Our target is 5-formyltetrahydrofolate cyclo-ligase from Lactobacillaceae, and our starting design is a 69-residue minibinder that lays two of its three helices against it.

The target: MNENKKLVRKQFISRIQNLVPEDKLRQEATLVTKLTQQKAWQMAKVIAVTMSQGFELNTMSLIKAAQAASKVVVIPRTLPKRQMEFVELNSATKFEKSAFGIQEPVNGQVYLPTDIDLIIVPGVAFTPNGHRLGFGGGYYDRYLARYKGQTISLALSAQVADEEAWPHESFDIDVQQVLTCLDK

The starting binder: SEEEFLEDVVDSIRVMIIMNAPQFKNEEEILKSLRRIFKMDGLSEEQLERYREEFLELFREAKREAAAR

Modelled complex:
């Protein structure tokens, strides 16, 4: 069972890494446009999103769109024991490189789950019905277990999976909506 | 369980190495980060040693693939 998820993660990571850069950019623009059309986005005052890096879906234009719409953007910071918290992103935010090689905020207001209206949930792969294959660390599954707001994921074409692509366990937390480019 | 948690941590590190290998200069730097991760999760150096060579082989492969692009 766990071996199947490990294999599927490796396959989808390779698919993402092999996206043609121009196609990736076009899809990212389409997905941000679709996101801004959602009621969950329009009503949200506080939006949680990752600061992407590498071959991940690039979140910078999404962050800029949220700031231009006067929304508060909060970004994750890892804590011991696979916990995390979200910290406000603003011009005063300072960063340090984490043990995972990513930049994390070291100052700023921490927002509680009840303060966050919408979380843009990352993952390796998604099914159209909302199943999510995470990066294996369980950070979002743990956080989402105590979160009652809205969840949306943005899926590049390389990240869209068939419903049966991996086993879905009861402890896996689905996202409420997956946006894709396939819907046209 | 404790062994399931260890397996989850190990899986997340495999993904992290594949995705973030270019962020680490060399094997010494990534090993330092791995020790920090295990410590943050309450795992021992002995538990890390069980996977150390697998992680380094994966790192070398990920660095080679990044250089080929």
């Amino acid at each position: 069972m766990n071996e199947n998820k490990k294999l599927v993660r490796k396959q989808f990571i390779s698919r993402i890494q092999n996206l043609v850069p121009e196609d990736k950019l076009r899809q990212e623009a389409t997905l941000v446009t679709k996101l801004t059309q959602q009621k969950a986005w329009q009503m949200a005052k506080v939006i949680a999103v990752t600061m992407s890096q590498g071959f991940e879906l690039n979140t910078m234009s999404l962050i800029k769109a949220a700031q231009a719409a006067s929304k508060v953007v909060v970004i994750p910071r890892t804590l011991p024991k696979r916990q995390m918290e979200f910290v406000e992103l603003n011009s005063a935010t300072k960063f340090e490189k984490s043990a995972f090689g990513i930049q994390e905020p070291v100052n700023g207001q921490v927002y509680l789950p009840t303060d966050i209206d919408l979380i843009i949930v990352p993952g390796v792969a998604f099914t159209p019905n909302g199943h999510r294959l995470g990066f294996g660390g369980g950070y979002y599954d743990r956080y989402l277990a105590r979160y009652k707001g809205q969840t949306i994921s943005l899926a590049l074409s390389a990240q869209v999976a068939d419903e049966e692509a991996w086993p879905h366990e009861s402890f896996d937390i689905d996202v409420q909506q997956v946006l894709t480019c396939l819907d046209k | 369980s404790e062994e399931e948690f260890l397996e989850d941590v190990v899986d997340s590190i495999r993904v992290m190495i594949i995705m973030n290998a270019p962020q680490f200069k060399n094997e010494e730097e990534i090993l330092k980060s791995l020790r920090r991760i295990f410590k943050m999760d309450g795992l021992s150096e002995e538990q890390l040693e069980r996977y150390r060579e697998e992680f380094l082989e994966l790192f070398r492969e990920a660095k080679r693939e990044a250089a080929a692009r």

The binder's first helix rests V15 and M19 against target F135, and M16 against target F100. Its second helix covers target A99 and brings D41 to a loop holding target K81 and R82. Every structure and outcome we discuss is a computed prediction about the interface, with no experiment behind it.

## Mutant 1: two helices

We begin with V15T+D41L, and predicted binding is far weaker. V15 had packed against target I13 and F135, while D41 had a salt bridge to target R82 and hydrogen bonds to that loop's backbone. Leucine's side chain can supply neither, but the mutant cannot be placed reliably, so we have no new contacts to inspect.

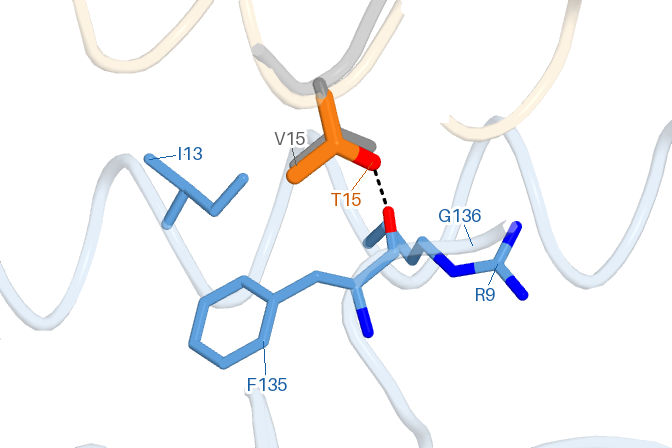
V15T near target I13 and F135, with the old side chain gray, the new one orange and target residues blue. Throughout, dashed lines are the polar contacts of just the one model drawn; a bond that most other predictions lack is treated as absent in the text.

## Mutant 2: threonine alone

V15T by itself is predicted to be harmless. Threonine gives up target I13, stays against F135 and hydrogen-bonds to its backbone. That points to D41L as the damaging mutation in the pair. We keep the starting design.

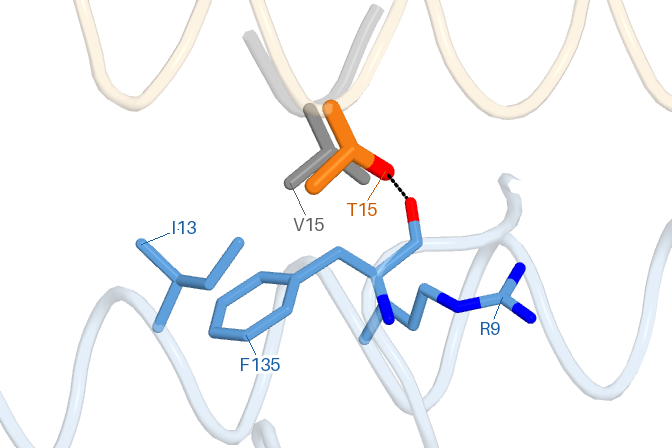
V15T beside target R9, I13 and F135.

## Mutant 3: adjacent aromatics

D11W+S12F ranks worse. The tryptophan reaches target K6, and the phenylalanine trades serine's hydrogen bond to target R82 for packing around F100 and F135. Binder F5 and V9 also lose target R82, suggesting that the added bulk displaces the helix.

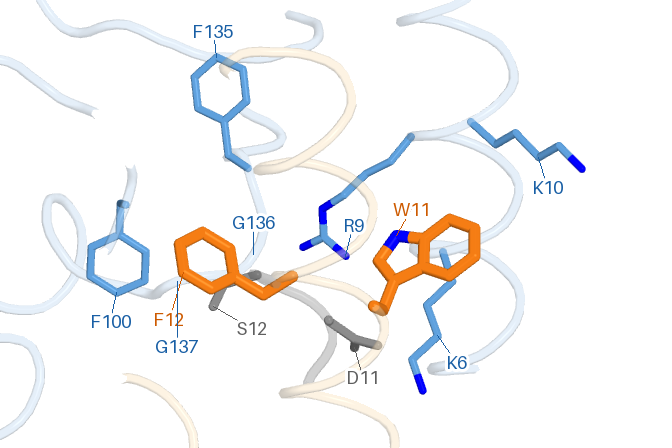
D11W+S12F among target K6, F100, F135 and G136.

## Mutant 4: scattered sites

F5Y+V9F+R36Y+R69I is expected to hurt. The three new aromatics keep the old partners, target R82 and A99, while I69 finds no lasting contact. Binder D41 loses its hydrogen bond to target K81, but the contacts identify no clear cause.

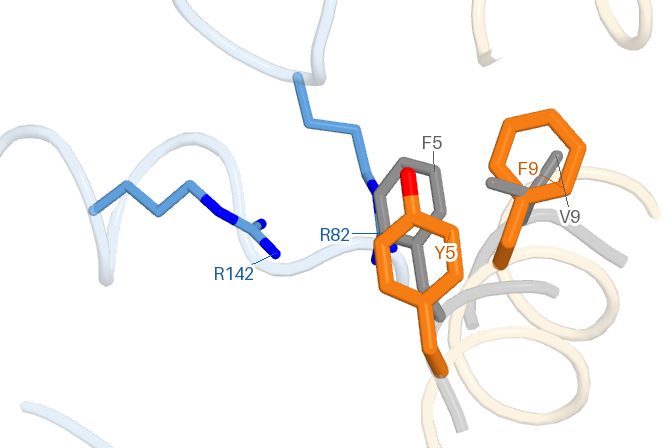
F5Y+V9F with target R82 and R142.

## Mutant 5: methionine at 5

With F5M, predicted binding is about unchanged. Methionine lies against target R82, as phenylalanine did, and also reaches K81, so the ring seems dispensable.

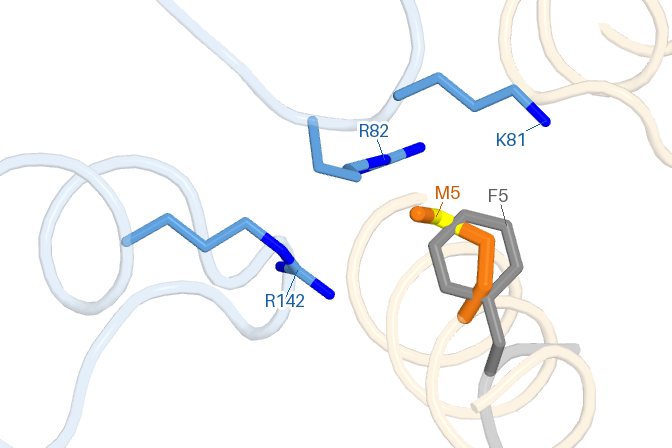
F5M beside target K81, R82 and R142.

## Mutant 6: a charge reversal

E7K ranks about the same. Glutamate only grazed target N2, and lysine has no steady partner. Binder D41 again loses its bond to target K81, so that loss alone probably cannot explain mutant 4.

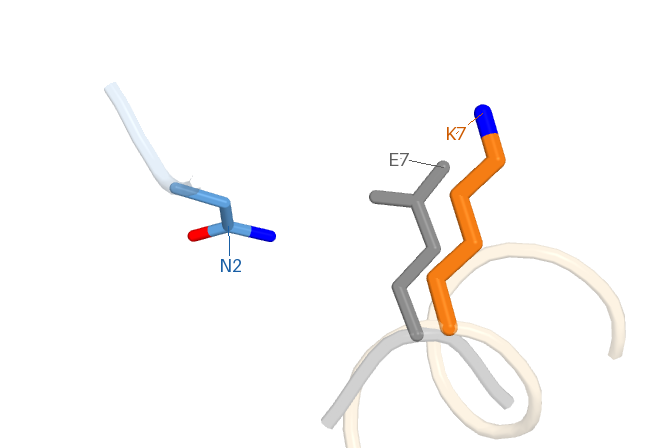
E7K near target N2.

## Mutant 7: the end of helix 2

D41N+G42L is less likely to bind, by the model. Asparagine resembles aspartate but lacks its charge, and both the salt bridge to target R82 and the bonds to the loop's backbone disappear. That is a plausible cause, though replacing glycine could also strain the binder's own loop.

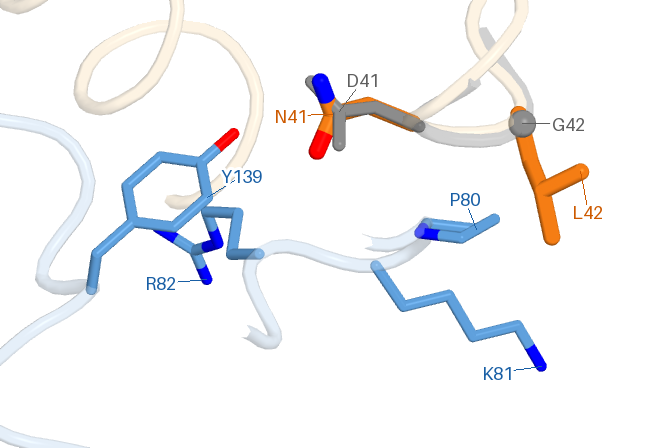
D41N+G42L beside target P80, K81 and R82.

## Mutant 8: longer charged side chains

D8E+N20R ranks better and becomes the best design so far. D8 hardly reached the target, whereas glutamate, one carbon longer, forms a salt bridge with target R142. R20 exchanges asparagine's hydrogen bonds to target Q53 and F100 for a salt bridge with E56 and packing on I102. Both now meet an opposite charge, and we cannot divide the credit.

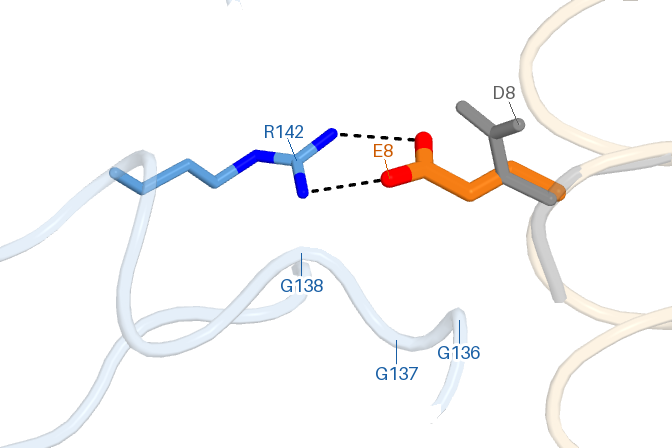
D8E beside target G136, G137, G138 and R142.

## Mutant 9: tyrosine and alanine

V15Y+D41A is predicted to be very harmful, and no dependable binding arrangement emerges. Alanine cannot keep the salt bridge to target R82, and tyrosine may be too large for valine's place against target F135.

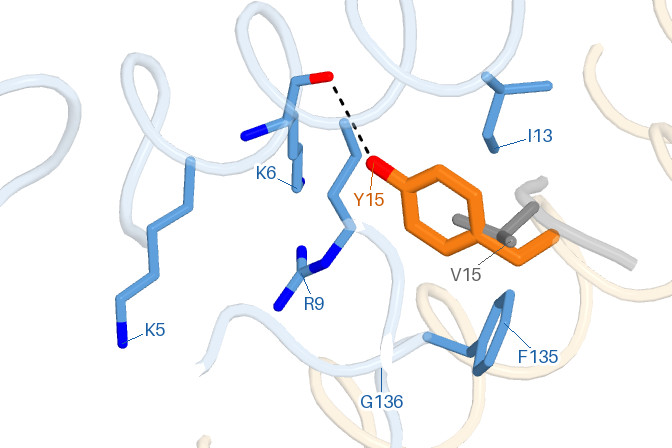
V15Y among target R9, I13 and F135.

## Mutant 10: size and charge

Predicted binding is weaker for F5N+E8W+Q23E+R36K. Tryptophan packs against target R142 but cannot pair with its charge. N5 largely lets go of target R82, E23 loses a hydrogen bond to target Q53, and K36 stays on target A99. Several losses could contribute.

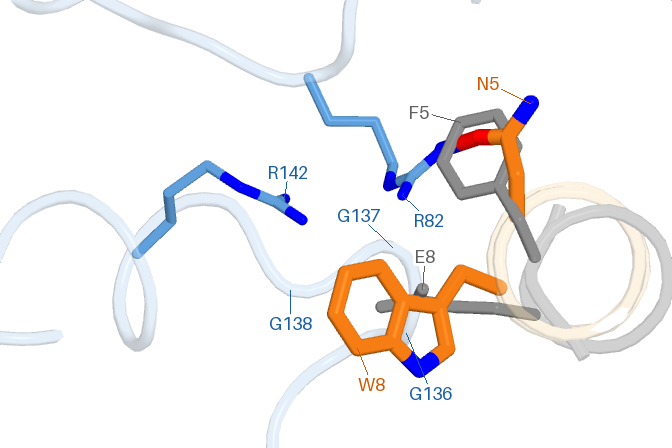
F5N+E8W near target R82, G137 and R142.

## Mutant 11: hydrophobic positions

F5M+M16R+I18L+F24T makes little difference to the ranking. R16 keeps methionine's contact with target F100, and L18 settles against target I13, while M5 and T24 hardly engage. Packing gained around target F100 may offset what binder M19 loses at target E56 and F135.

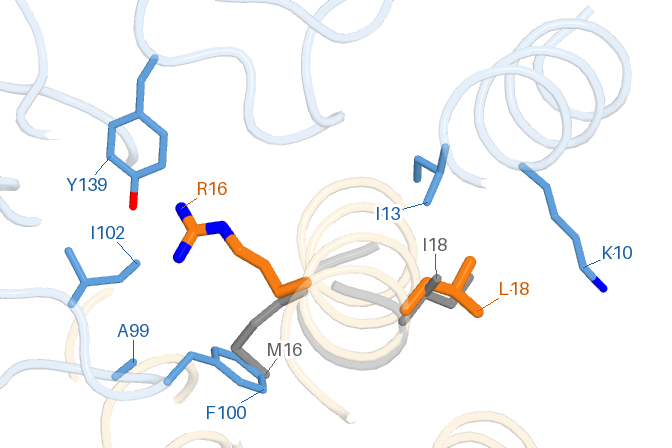
M16R+I18L with target K10, I13 and F100.

## Mutant 12: aspartate and leucine

E8D+R20L is expected to hurt. D8 makes a backbone hydrogen bond with target G137, and L20 packs against target Q53 and I102, but the salt bridges to R142 and E56 are gone. This supports charge pairing, again without separating the positions.

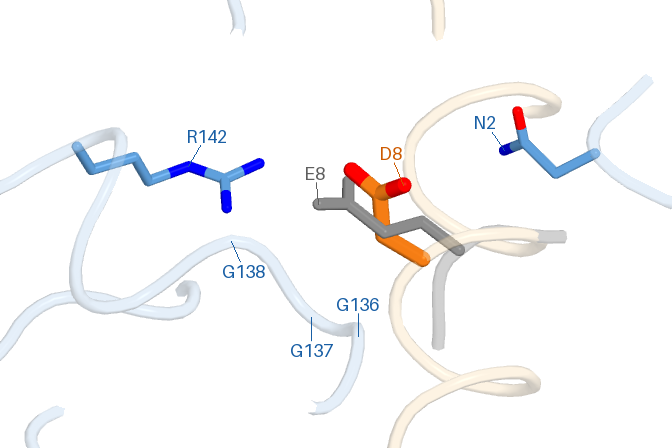
E8D near target G137 and R142.

## Mutant 13: four contact sites

D11N+M19F+Q23V+D41E ranks far worse, with no trustworthy placement on the target. A rigid ring may fit poorly where flexible M19 lay among target I13, F55, E56 and F135. E41 keeps its charge but may be too long for the bonds to target R82. The other two mutations could matter as well.

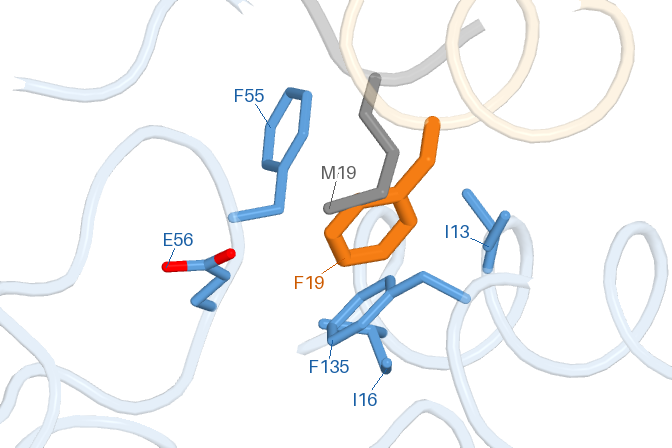
M19F among target I13, F55, E56 and F135.

## Mutant 14: glycine at 12

S12G is predicted to be helpful, and we carry it forward with D8E+N20R. Glycine gives up serine's hydrogen bond to target R82 and only brushes target F135, G136 and G137, while binder F5 gains target K81. The contacts do not readily explain this; perhaps removing the side chain lets the helix sit more comfortably.

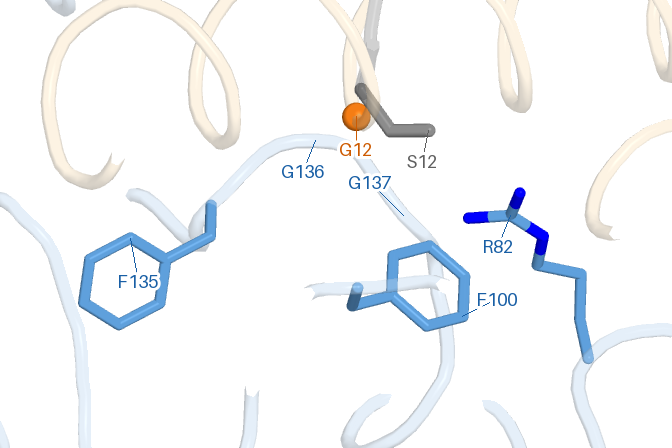
S12G beside target R82, F135, G136 and G137.

## Mutant 15: one carbon shorter

I37V leaves predicted binding much the same, so we keep isoleucine. Valine holds target F100 but loses A99. Binder R20 also trades its salt bridge with target E56 for a hydrogen bond to Q53, which suggests that bridge is not essential.

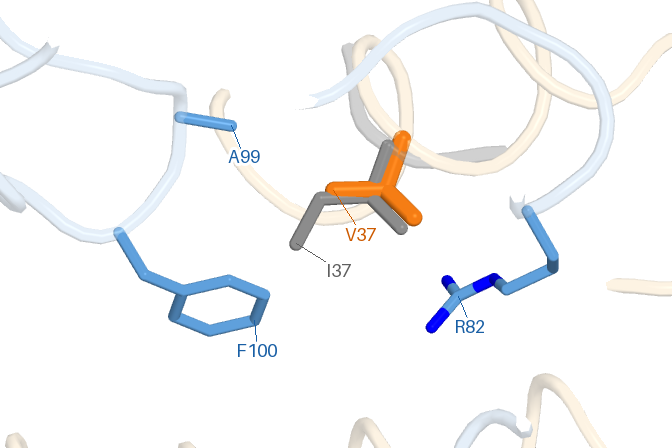
I37V near target A99 and F100.

## Mutant 16: mostly helix 2

V15T+S33A+R36Q+M40F is more likely to bind, by the model, and all four join the best design so far. Where M40 made a backbone hydrogen bond with target K81, F40 packs against target T78, L79 and P80. A33 nestles against target A99 and F100, where serine made little contact, and Q36 keeps target A99. T15 again bonds to the backbone of target F135. Since V15T alone was neutral earlier, the new nonpolar packing is a likely explanation, though no mutation is isolated here.

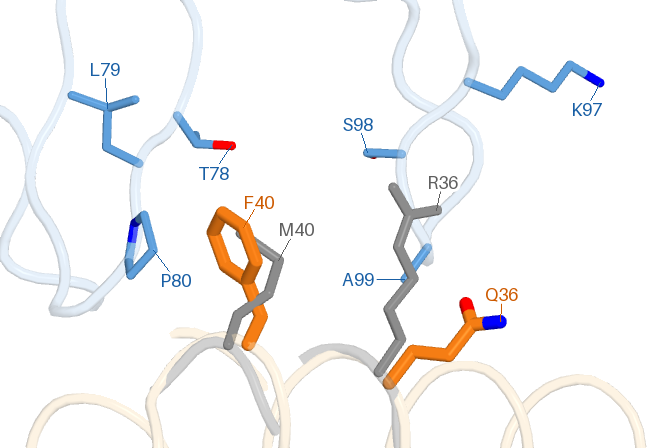
R36Q+M40F with target T78, L79, P80 and A99.

## Mutant 17: helix 3

L58V ranks about level, and we leave it behind. Neither side chain has a lasting contact with the target. Binder R20 loses its bridge to target E56, again at no apparent cost.

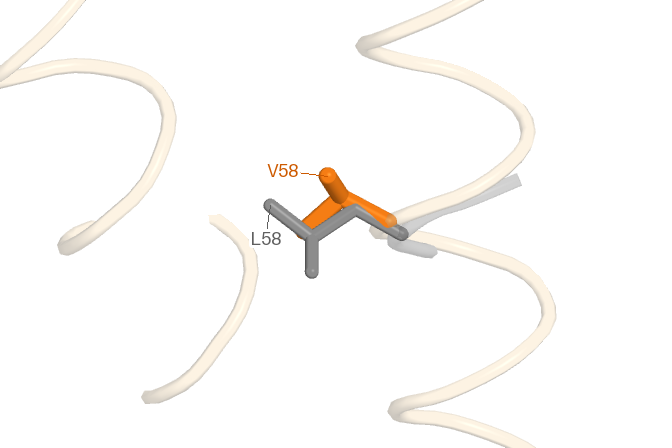
L58V, with no target residue close enough to draw.

## What this target wants

The best design overall is mutant 16, which carries D8E+S12G+V15T+N20R+S33A+R36Q+M40F. It ranks far better than the start, and its interface is predicted with confidence.

Its sequence: SEEEFLEEVVDGIRTMIIMRAPQFKNEEEILKALRQIFKFDGLSEEQLERYREEFLELFREAKREAAAR

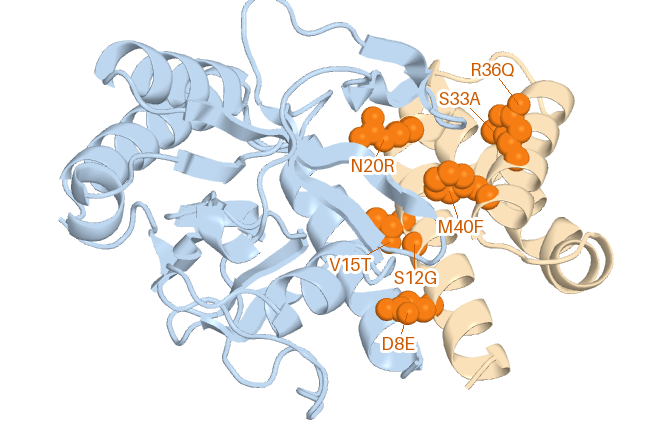
The final complex, with the target pale blue, the binder pale orange and side chains that differ from the start as orange spheres.

The predictions favor charged side chains that reach their partners: aspartate at binder position 41 for target R82 and the nearby backbone, and glutamate at 8 for target R142, together with arginine at 20 near target Q53 and E56. Between these, they favor nonpolar packing, with binder M19 against target F55 and F135, and binder M16, A33 and I37 around target F100. Phenylalanine at 40 appears to suit the stretch around target P80, though it arrived with other mutations.

Facing target F135 and the glycines after it, the predictions favor small binder residues: glycine at 12, and valine or threonine at 15. They argue against bulky aromatics at 12, 15 or 19, against giving up E8 and R20 together, and above all against replacing D41. Those warnings come from combined mutations, but every mutant without that aspartate ranks worse, even the one that keeps its charge.